# Substitutions in a minibinder against peptide deformylase

The target is peptide deformylase from Opitutae.

Target sequence: MTLEIVHYGEDVLHQKGEAVTRFDGELKTLFENMVDTCIEAEGIGLASQQIGKALMFCVVDLRDVEIDFEYKLDGTSPPLELFNPIGMCNPIVTILDSPKTTYEEGCLSFPGIRGDVDRPDWVRCEYQEIDGTPHIIECNGLLGRCIQHEVDHLNGILFTERMKKKIFKQIQPAVNQLKAKTIIRLSK

Starting binder: MSEEERWYLEAAAKHEARLRGGATGAYRRRLIETAARLYLRIAEIQGVPIEEDEGLARVWRELEARQ

The predicted pose of the binder on its target:
């Protein structure tokens, strides 16, 4: 079942998520609905804040992508299909010593708005799967960037806050207009 | 059995278990598509004609069940 995606201007997008403590059927249903929502919106990641829930939970789903990144999941590199789509509970990201890369990012909570974001290339992410099983993934490229983007959401940080000032100024009128639309919609 | 073959079999089984778990909508379509690709890859590794692959037959039945 698809869920409604909240847009920039709603307070929940700045809320730090609460820890996931129950790995039950309700969490399984949330995971499935968030993956469904992410696919229908043509996204590759979705945080629970974006569907109005302040939880430390996000999904990452890299569909039909050319693997141009490296990863180790628990010390091995299994096929992406074994662990993708990824439900990440209580993720903790550690930046590994690496150069930053630039990528034009978008966000499902900022429809029609994109811009360059510099992020560290390599990350280590400790998380729990939706059954509570702990995992460690070390990765770079699109996967590492997507994980950083989604975990930022869980900490109430939006991709526009990671932009260089000059880049953000280019999109600021559109961002302001989106916020204004959201505030008007919420007042009704 | 190679490690690669074992991983693909495990991934396919995981997707089928999620289908049996009552997945719907775009998520269900994603699971079916992925499971089919995994079984095609498995058939290639095993040297089995795709017409004889039992996994693909199961995935086809999931598509017909329209859940």
């Amino acid at each position: 079942m698809t869920l409604e995606i909240v847009h920039y201007g709603e307070d929940v997008l700045h809320q730090k998520g609460e820890a996931v403590t129950r790995f039950d059927g309700e969490l399984k249903t949330l995971f499935e609905n968030m993956v469904d929502t992410c696919i229908e919106a043509e996204g590759i990641g979705l945080a629970s804040q974006q569907i109005g829930k302040a939880l430390m939970f996000c999904v990452v789903d890299l569909r039909d992508v050319e693997i141009d990144f490296e990863y180790k999941l628990d010390g091995t590199s299994p096929p992406l299909e074994l662990f993708n789509p990824i439900g990440m509970c209580n993720p903790i990201v550690t930046i590994l010593d690496s150069p930053k890369t630039t990528y034009e990012e978008g966000c499902l909570s900022f429809p029609g708005i994109r811009g360059d974001v510099d992020r560290p290339d390599w990350v280590r992410c400790e998380y729990q799967e939706i059954d509570g099983t702990p995992h460690i993934i070390e990765c770079n490229g699109l996967l590492g960037r997507c994980i950083q983007h989604e975990v930022d959401h869980l900490n109430g940080i939006l991709f526009t806050e990671r932009m260089k000032k000059k880049i953000f100024k280019q999109i600021q009128p559109a961002v302001n207009q989106l916020k204004a639309k959201t505030i008007i919609r919420l007042s009704k | 059995m190679s490690e690669e073959e074992r991983w693909y079999l495990e991934a396919a089984a995981k997707h089928e278990a999620r289908l049996r778990g009552g997945a719907t909508g775009a998520y269900r379509r994603r699971l079916i598509e992925t499971a089919a690709r995994l079984y095609l890859r498995i058939a290639e590794i095993q040297g089995v004609p795709i017409e004889e692959d039992e996994g693909l037959a199961r995935v086809w039945r999931e598509l017909e069940a329209r859940q």

Every structure and binding effect described here is computed, and none is measured.

## Along binder helix 1

If the binder is given G21F, it is predicted to bind far worse. In helix 1, G21 only grazes target K28, and with phenylalanine the model finds no convincing binding arrangement. A bulky, nonpolar ring may be a poor neighbor for this charged patch.

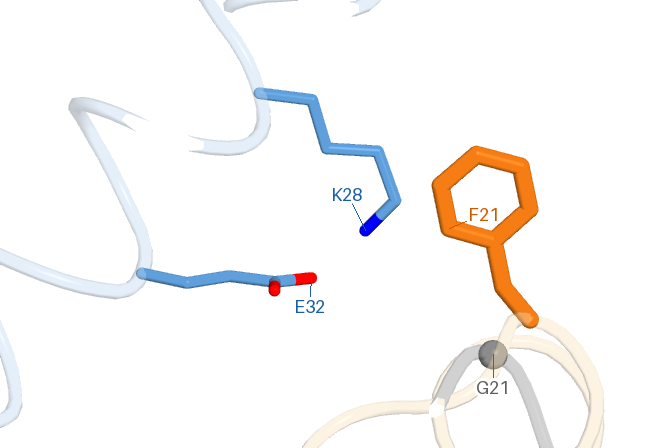
G21F near target K28 and E32, with the old side chain gray, the new one orange and target residues blue. These views use one predicted model apiece and draw its polar contacts as dashes; only those that persist from model to model count as bonds in the text.

Probably, E10Q+A11G+L38Y leaves the modelled binder holding on much less tightly. In helix 1, E10 rests against target L82 and A11 against E81 and L82, while L38 in helix 2 also meets E81. The variant cannot be placed reliably. Glycine removes a packing methyl and tyrosine adds bulk, but the blame can't be pinned on any one substitution.

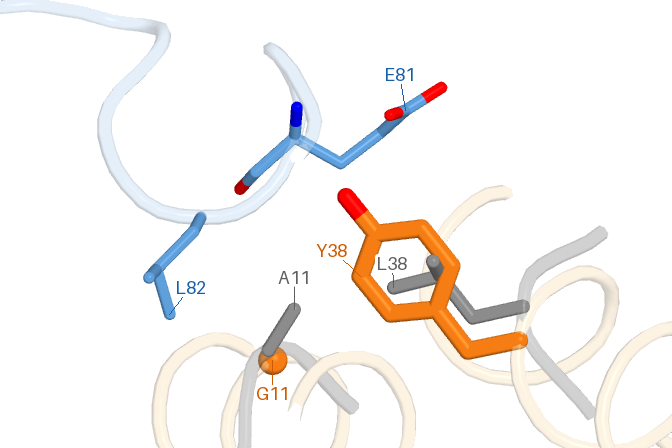
L38Y and A11G beside target E81 and L82, with the variant laid onto the earlier pose.

According to the prediction, W7Y makes the binder far worse at holding the target. W7, in helix 1, lies along the target loop from T76 to P79, and tyrosine leaves the docking uncertain. Prolines pack well on aromatic faces, and presumably the smaller ring covers too little of this loop.

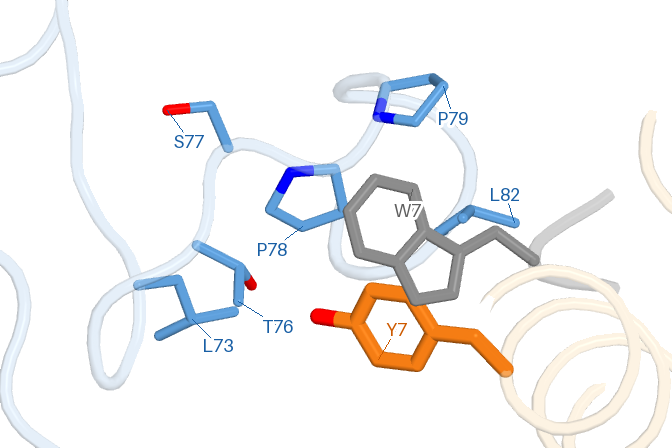
W7Y with target L73, T76 to P79, and L82.

Provided E3Q is present, the binder's hold is expected to tighten, so this variant becomes the incumbent. Neither residue at this helix 1 position keeps a contact with the target, although binder W7 now also reaches target L82. Shedding a negative charge near an acidic surface could help indirectly.

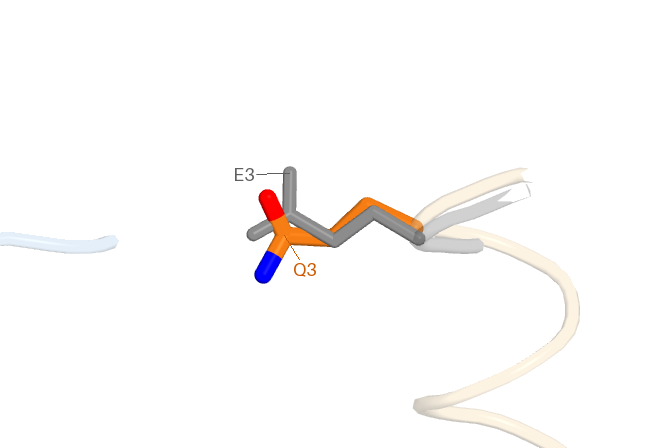
E3Q, with no target residue close enough to draw.

Once the E16L variant is adopted, the modelled binder binds more tightly, and the substitution carries forward. This helix 1 position has no lasting target contact before or after, so contacts don't explain the gain. Leucine does favor helices, and another negative charge is gone.

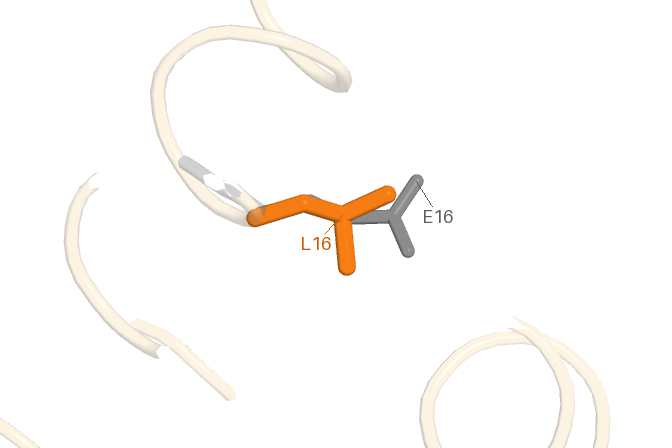
E16L, with no target residue within drawing range.

## Where helices 1 and 2 meet the target

What R30I does, basically, is cut predicted binding sharply. From helix 2, R30 packs against target I39 and R63 and forms salt bridges with D61 and D64, despite the like charge of R63. Isoleucine gives no dependable complex, probably because a short nonpolar side chain can't pair with those aspartates.

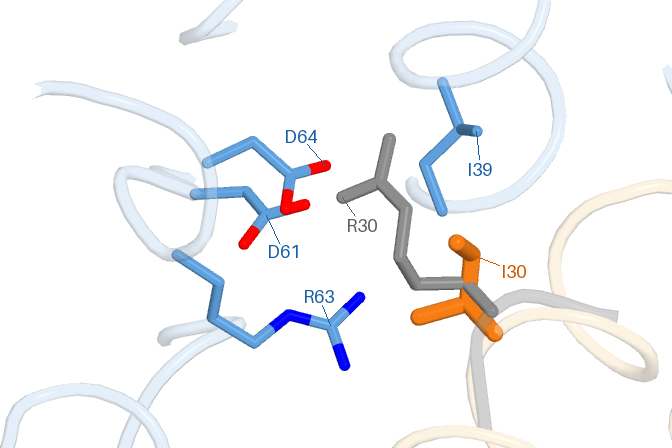
R30I among target I39, D61, R63 and D64.

With A11L, the binder is expected to bind far worse. The methyl of A11 in helix 1 sits against target E81 and L82, and the leucine variant has no trustworthy placement. My inference is that the helix lies too close here to fit anything that large.

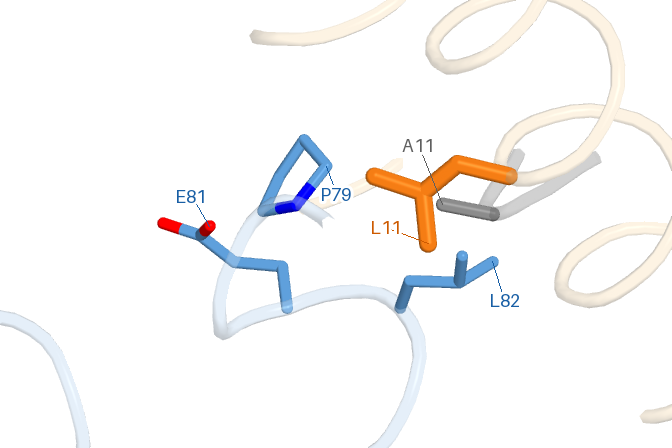
A11L beside target P79, E81 and L82.

A26M probably leaves the binder with a much weaker computed grip. In helix 2, A26 hydrogen-bonds through its backbone to target D36 and packs on I39 and E40. Methionine keeps the D36 and I39 contacts but loses E40. Binder Y27 picks up target P85, while binder R29 loses its salt bridge to E40 and binder K14 stops packing on L82. The longer side chain seems to shift the whole binder.

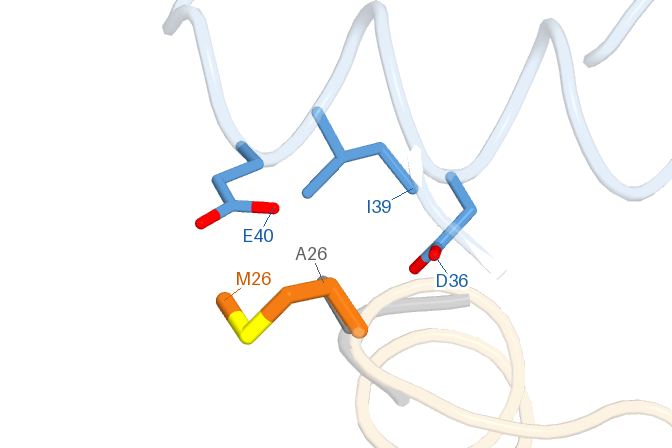
A26M against target D36, I39 and E40.

The prediction is that R18L makes the binder much worse at holding on. R18, in helix 1, just brushes target N84 and P85. Leucine makes no persistent contact, and binder K14 again loses its packing on target L82. Arginine's reach or charge may matter, though such light contacts hardly explain so large a drop.

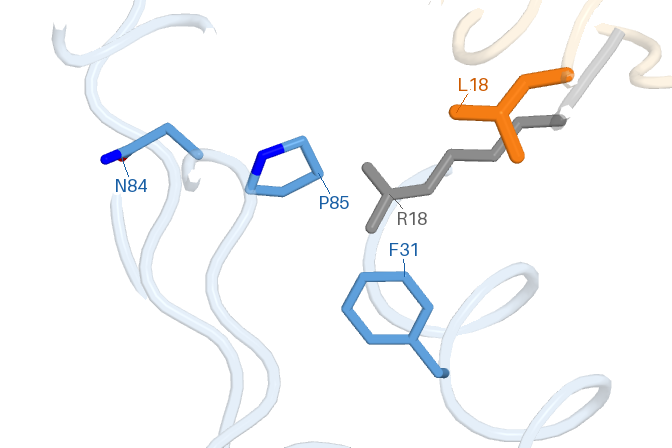
R18L near target F31, N84 and P85.

## Around the rim and away from it

With Q46R present, the binder's hold is predicted to tighten, making this the new incumbent. Neither glutamine nor arginine at this helix 2 position stays in touch with the target. Added positive charge might suit the acidic binding site from a distance, but no contact confirms that.

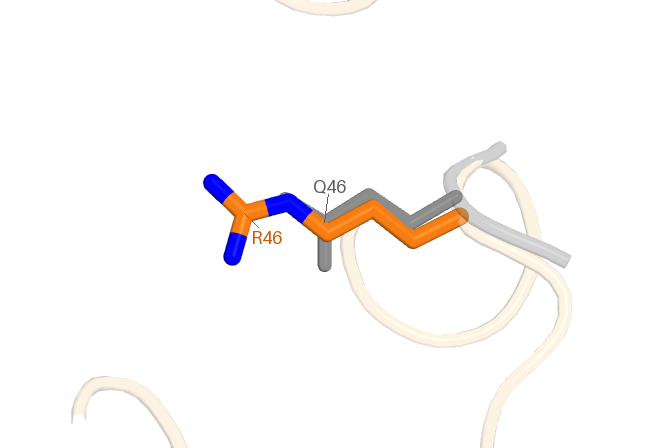
Q46R, with no target residue near enough to show.

Once G25Y is adopted, the binder is expected to bind far more loosely. G25, in the loop before helix 2, skims target D36, and the tyrosine variant finds no credible fit. The turn may need glycine's backbone freedom, or the ring may crowd the spot where the backbones of binder A26 and Y27 bond to D36.

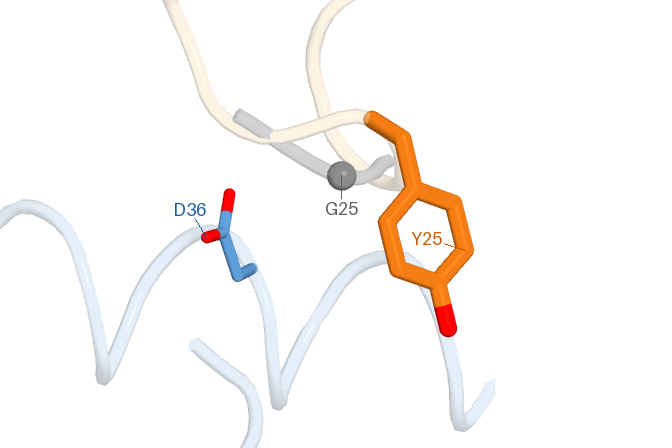
G25Y beside target D36.

Basically, W60Y leaves predicted binding about where it was, and the incumbent stays. Position 60 is in helix 3, where neither ring has a stable contact with the target, which fits the lack of effect.

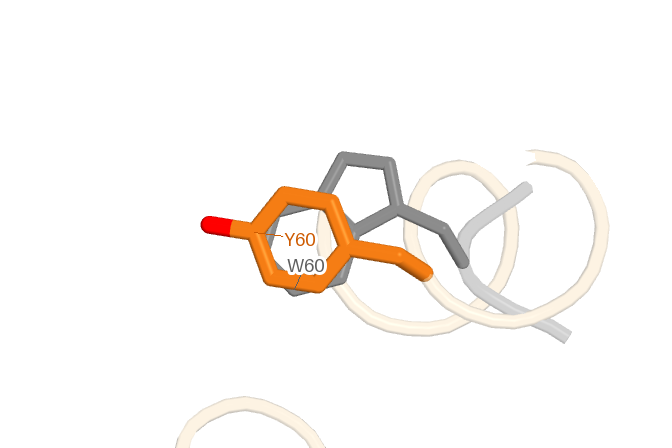
W60Y, with no target residue close enough to appear.

If the binder is given G21D+R30K+R41K, it is predicted to bind better, and all three carry forward. G21 has no regular target contact in the incumbent, whereas D21 forms a salt bridge from helix 1 to target K28, albeit near the like-charged E32. In helix 2, K30 keeps arginine's packing on target I39 and R63 and its salt bridge to D64, but gives up the D61 bridge and the packing on D64. Position 41, also in helix 2, stays off the target. The K28 pairing is a plausible source of the gain, but no substitution is tested alone.

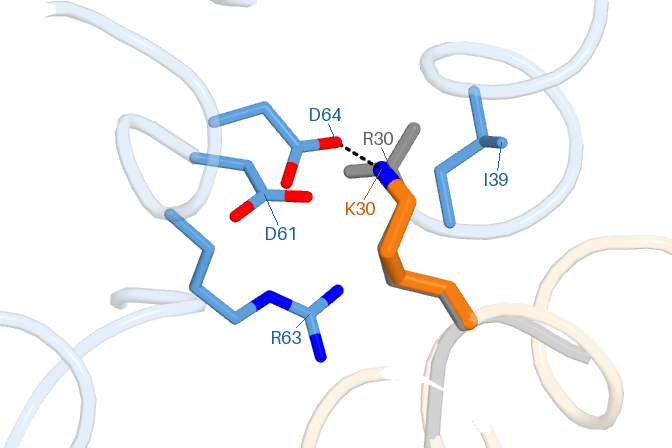
R30K with target I39, D61, R63 and D64.

## Near target F31, E81 and R63

Probably, R18V leaves the modelled binder binding less tightly. In the current incumbent, R18 reaches from helix 1 to pack on target F31. Valine loses that contact, and binder D21 no longer sits close to target E32. Like leucine, valine is shorter and uncharged, which suggests that length or charge counts here.

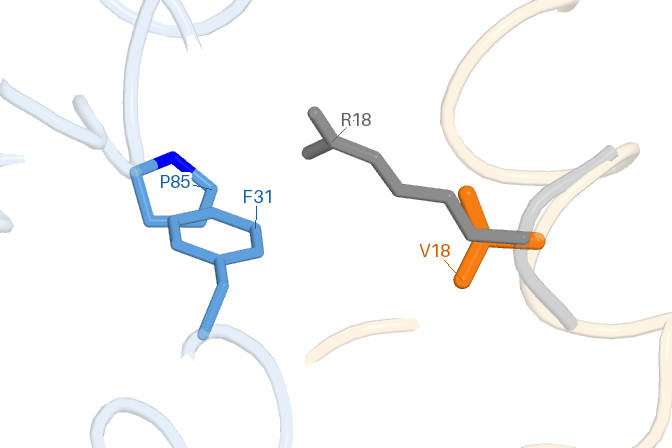
R18V near target F31 and P85.

According to the prediction, A11H makes the binder far worse at holding the target. Alanine's packing from helix 1 onto target E81 and L82 gives way to an unresolved binding mode. Histidine could in principle hydrogen-bond to a glutamate, but its ring apparently has no room.

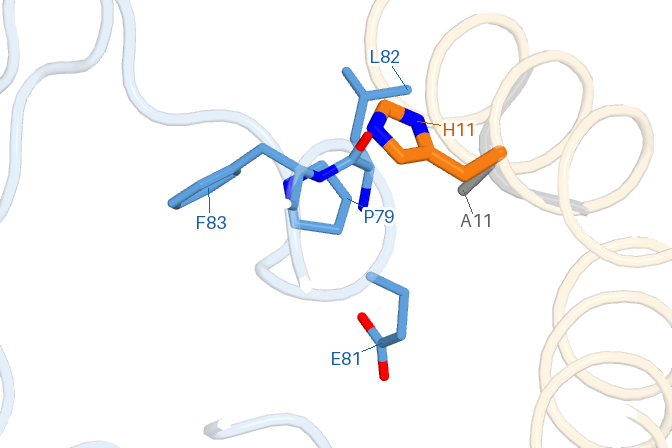
A11H by target P79, E81, L82 and F83, with the variant laid onto the earlier pose.

Provided A11I is present, the binder's hold is expected to loosen greatly. The same E81 and L82 contacts are at stake, and again no reliable complex emerges. Leucine, histidine and isoleucine differ in shape and polarity, so size is the likeliest shared problem.

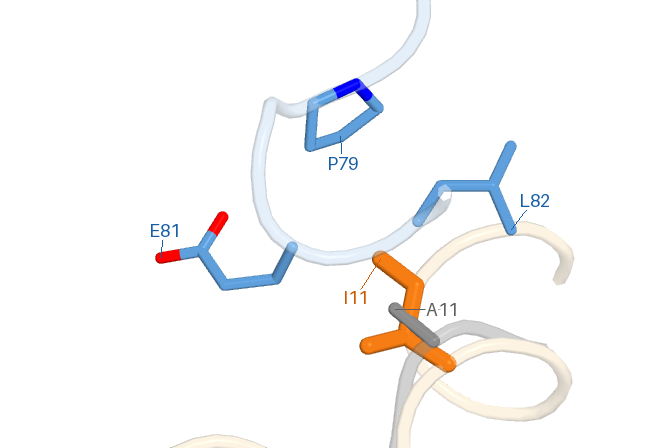
A11I beside target P79, E81 and L82.

Once L31A is adopted, the modelled binder binds about as before, so the incumbent stands. Either residue at this helix 2 position only skims target R63. Binder H15 trades its hydrogen bond to R63 for packing on it, and its packing on target E81 for a hydrogen bond to that residue's backbone. Binder R18 leaves target F31 and approaches the like-charged R63. These shifts seem to roughly cancel.

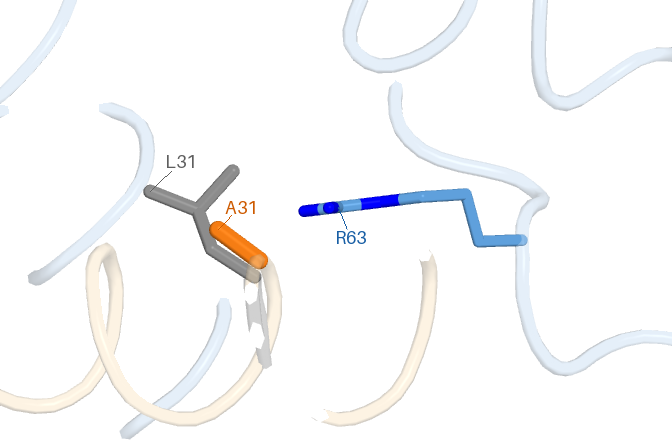
L31A beside target R63.

## What the target wants from a binder

The best design overall carries E3Q+E16L+G21D+R30K+R41K+Q46R. It is predicted to bind far better than the start, with a confidently modelled interface.

Final binder: MSQEERWYLEAAAKHLARLRDGATGAYRRKLIETAARLYLKIAEIRGVPIEEDEGLARVWRELEARQ

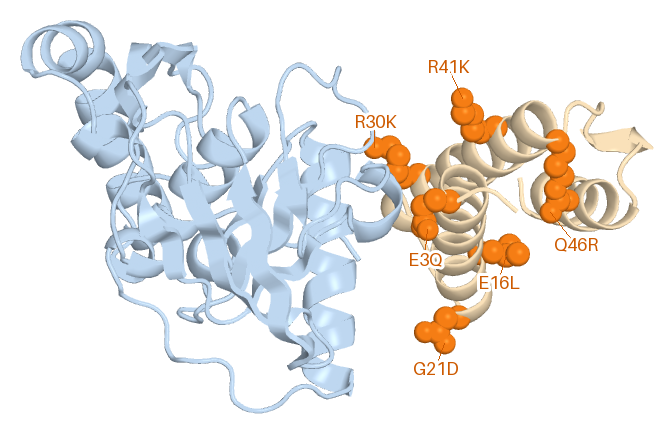
The final complex, with the target pale blue, the binder pale orange and side chains that differ from the start as orange spheres.

On binder helix 1, the predictions favor tryptophan at 7 to cover target T76 to P79 and L82, and alanine at 11 against E81 and L82. They prefer arginine at 18 to leucine or valine. Aspartate at 21 pairs with target K28, though its benefit is only seen in combination. Binder Y8, E10, K14 and H15 complete this face, but none is varied alone.

In the loop and helix 2, they favor small residues, G25 and A26, beside target D36, and a long positive side chain at 30, arginine or lysine, to reach target D64. Binder Y27 packs on target E32, V35 and D36, R29 and R37 pair with E40 and D64, and T34 and L38 meet E81. Their individual contributions are untested.

Away from direct contact, the predicted gains from E3Q, E16L and Q46R all make the binder less negative, which plausibly suits this acidic site. Positions 31 and 60 tolerate the replacements tried. The predictions argue against bulk at 11, 25 or 26, phenylalanine at 21, a smaller ring at 7, and swapping the positive residues at 18 or 30 for shorter nonpolar ones.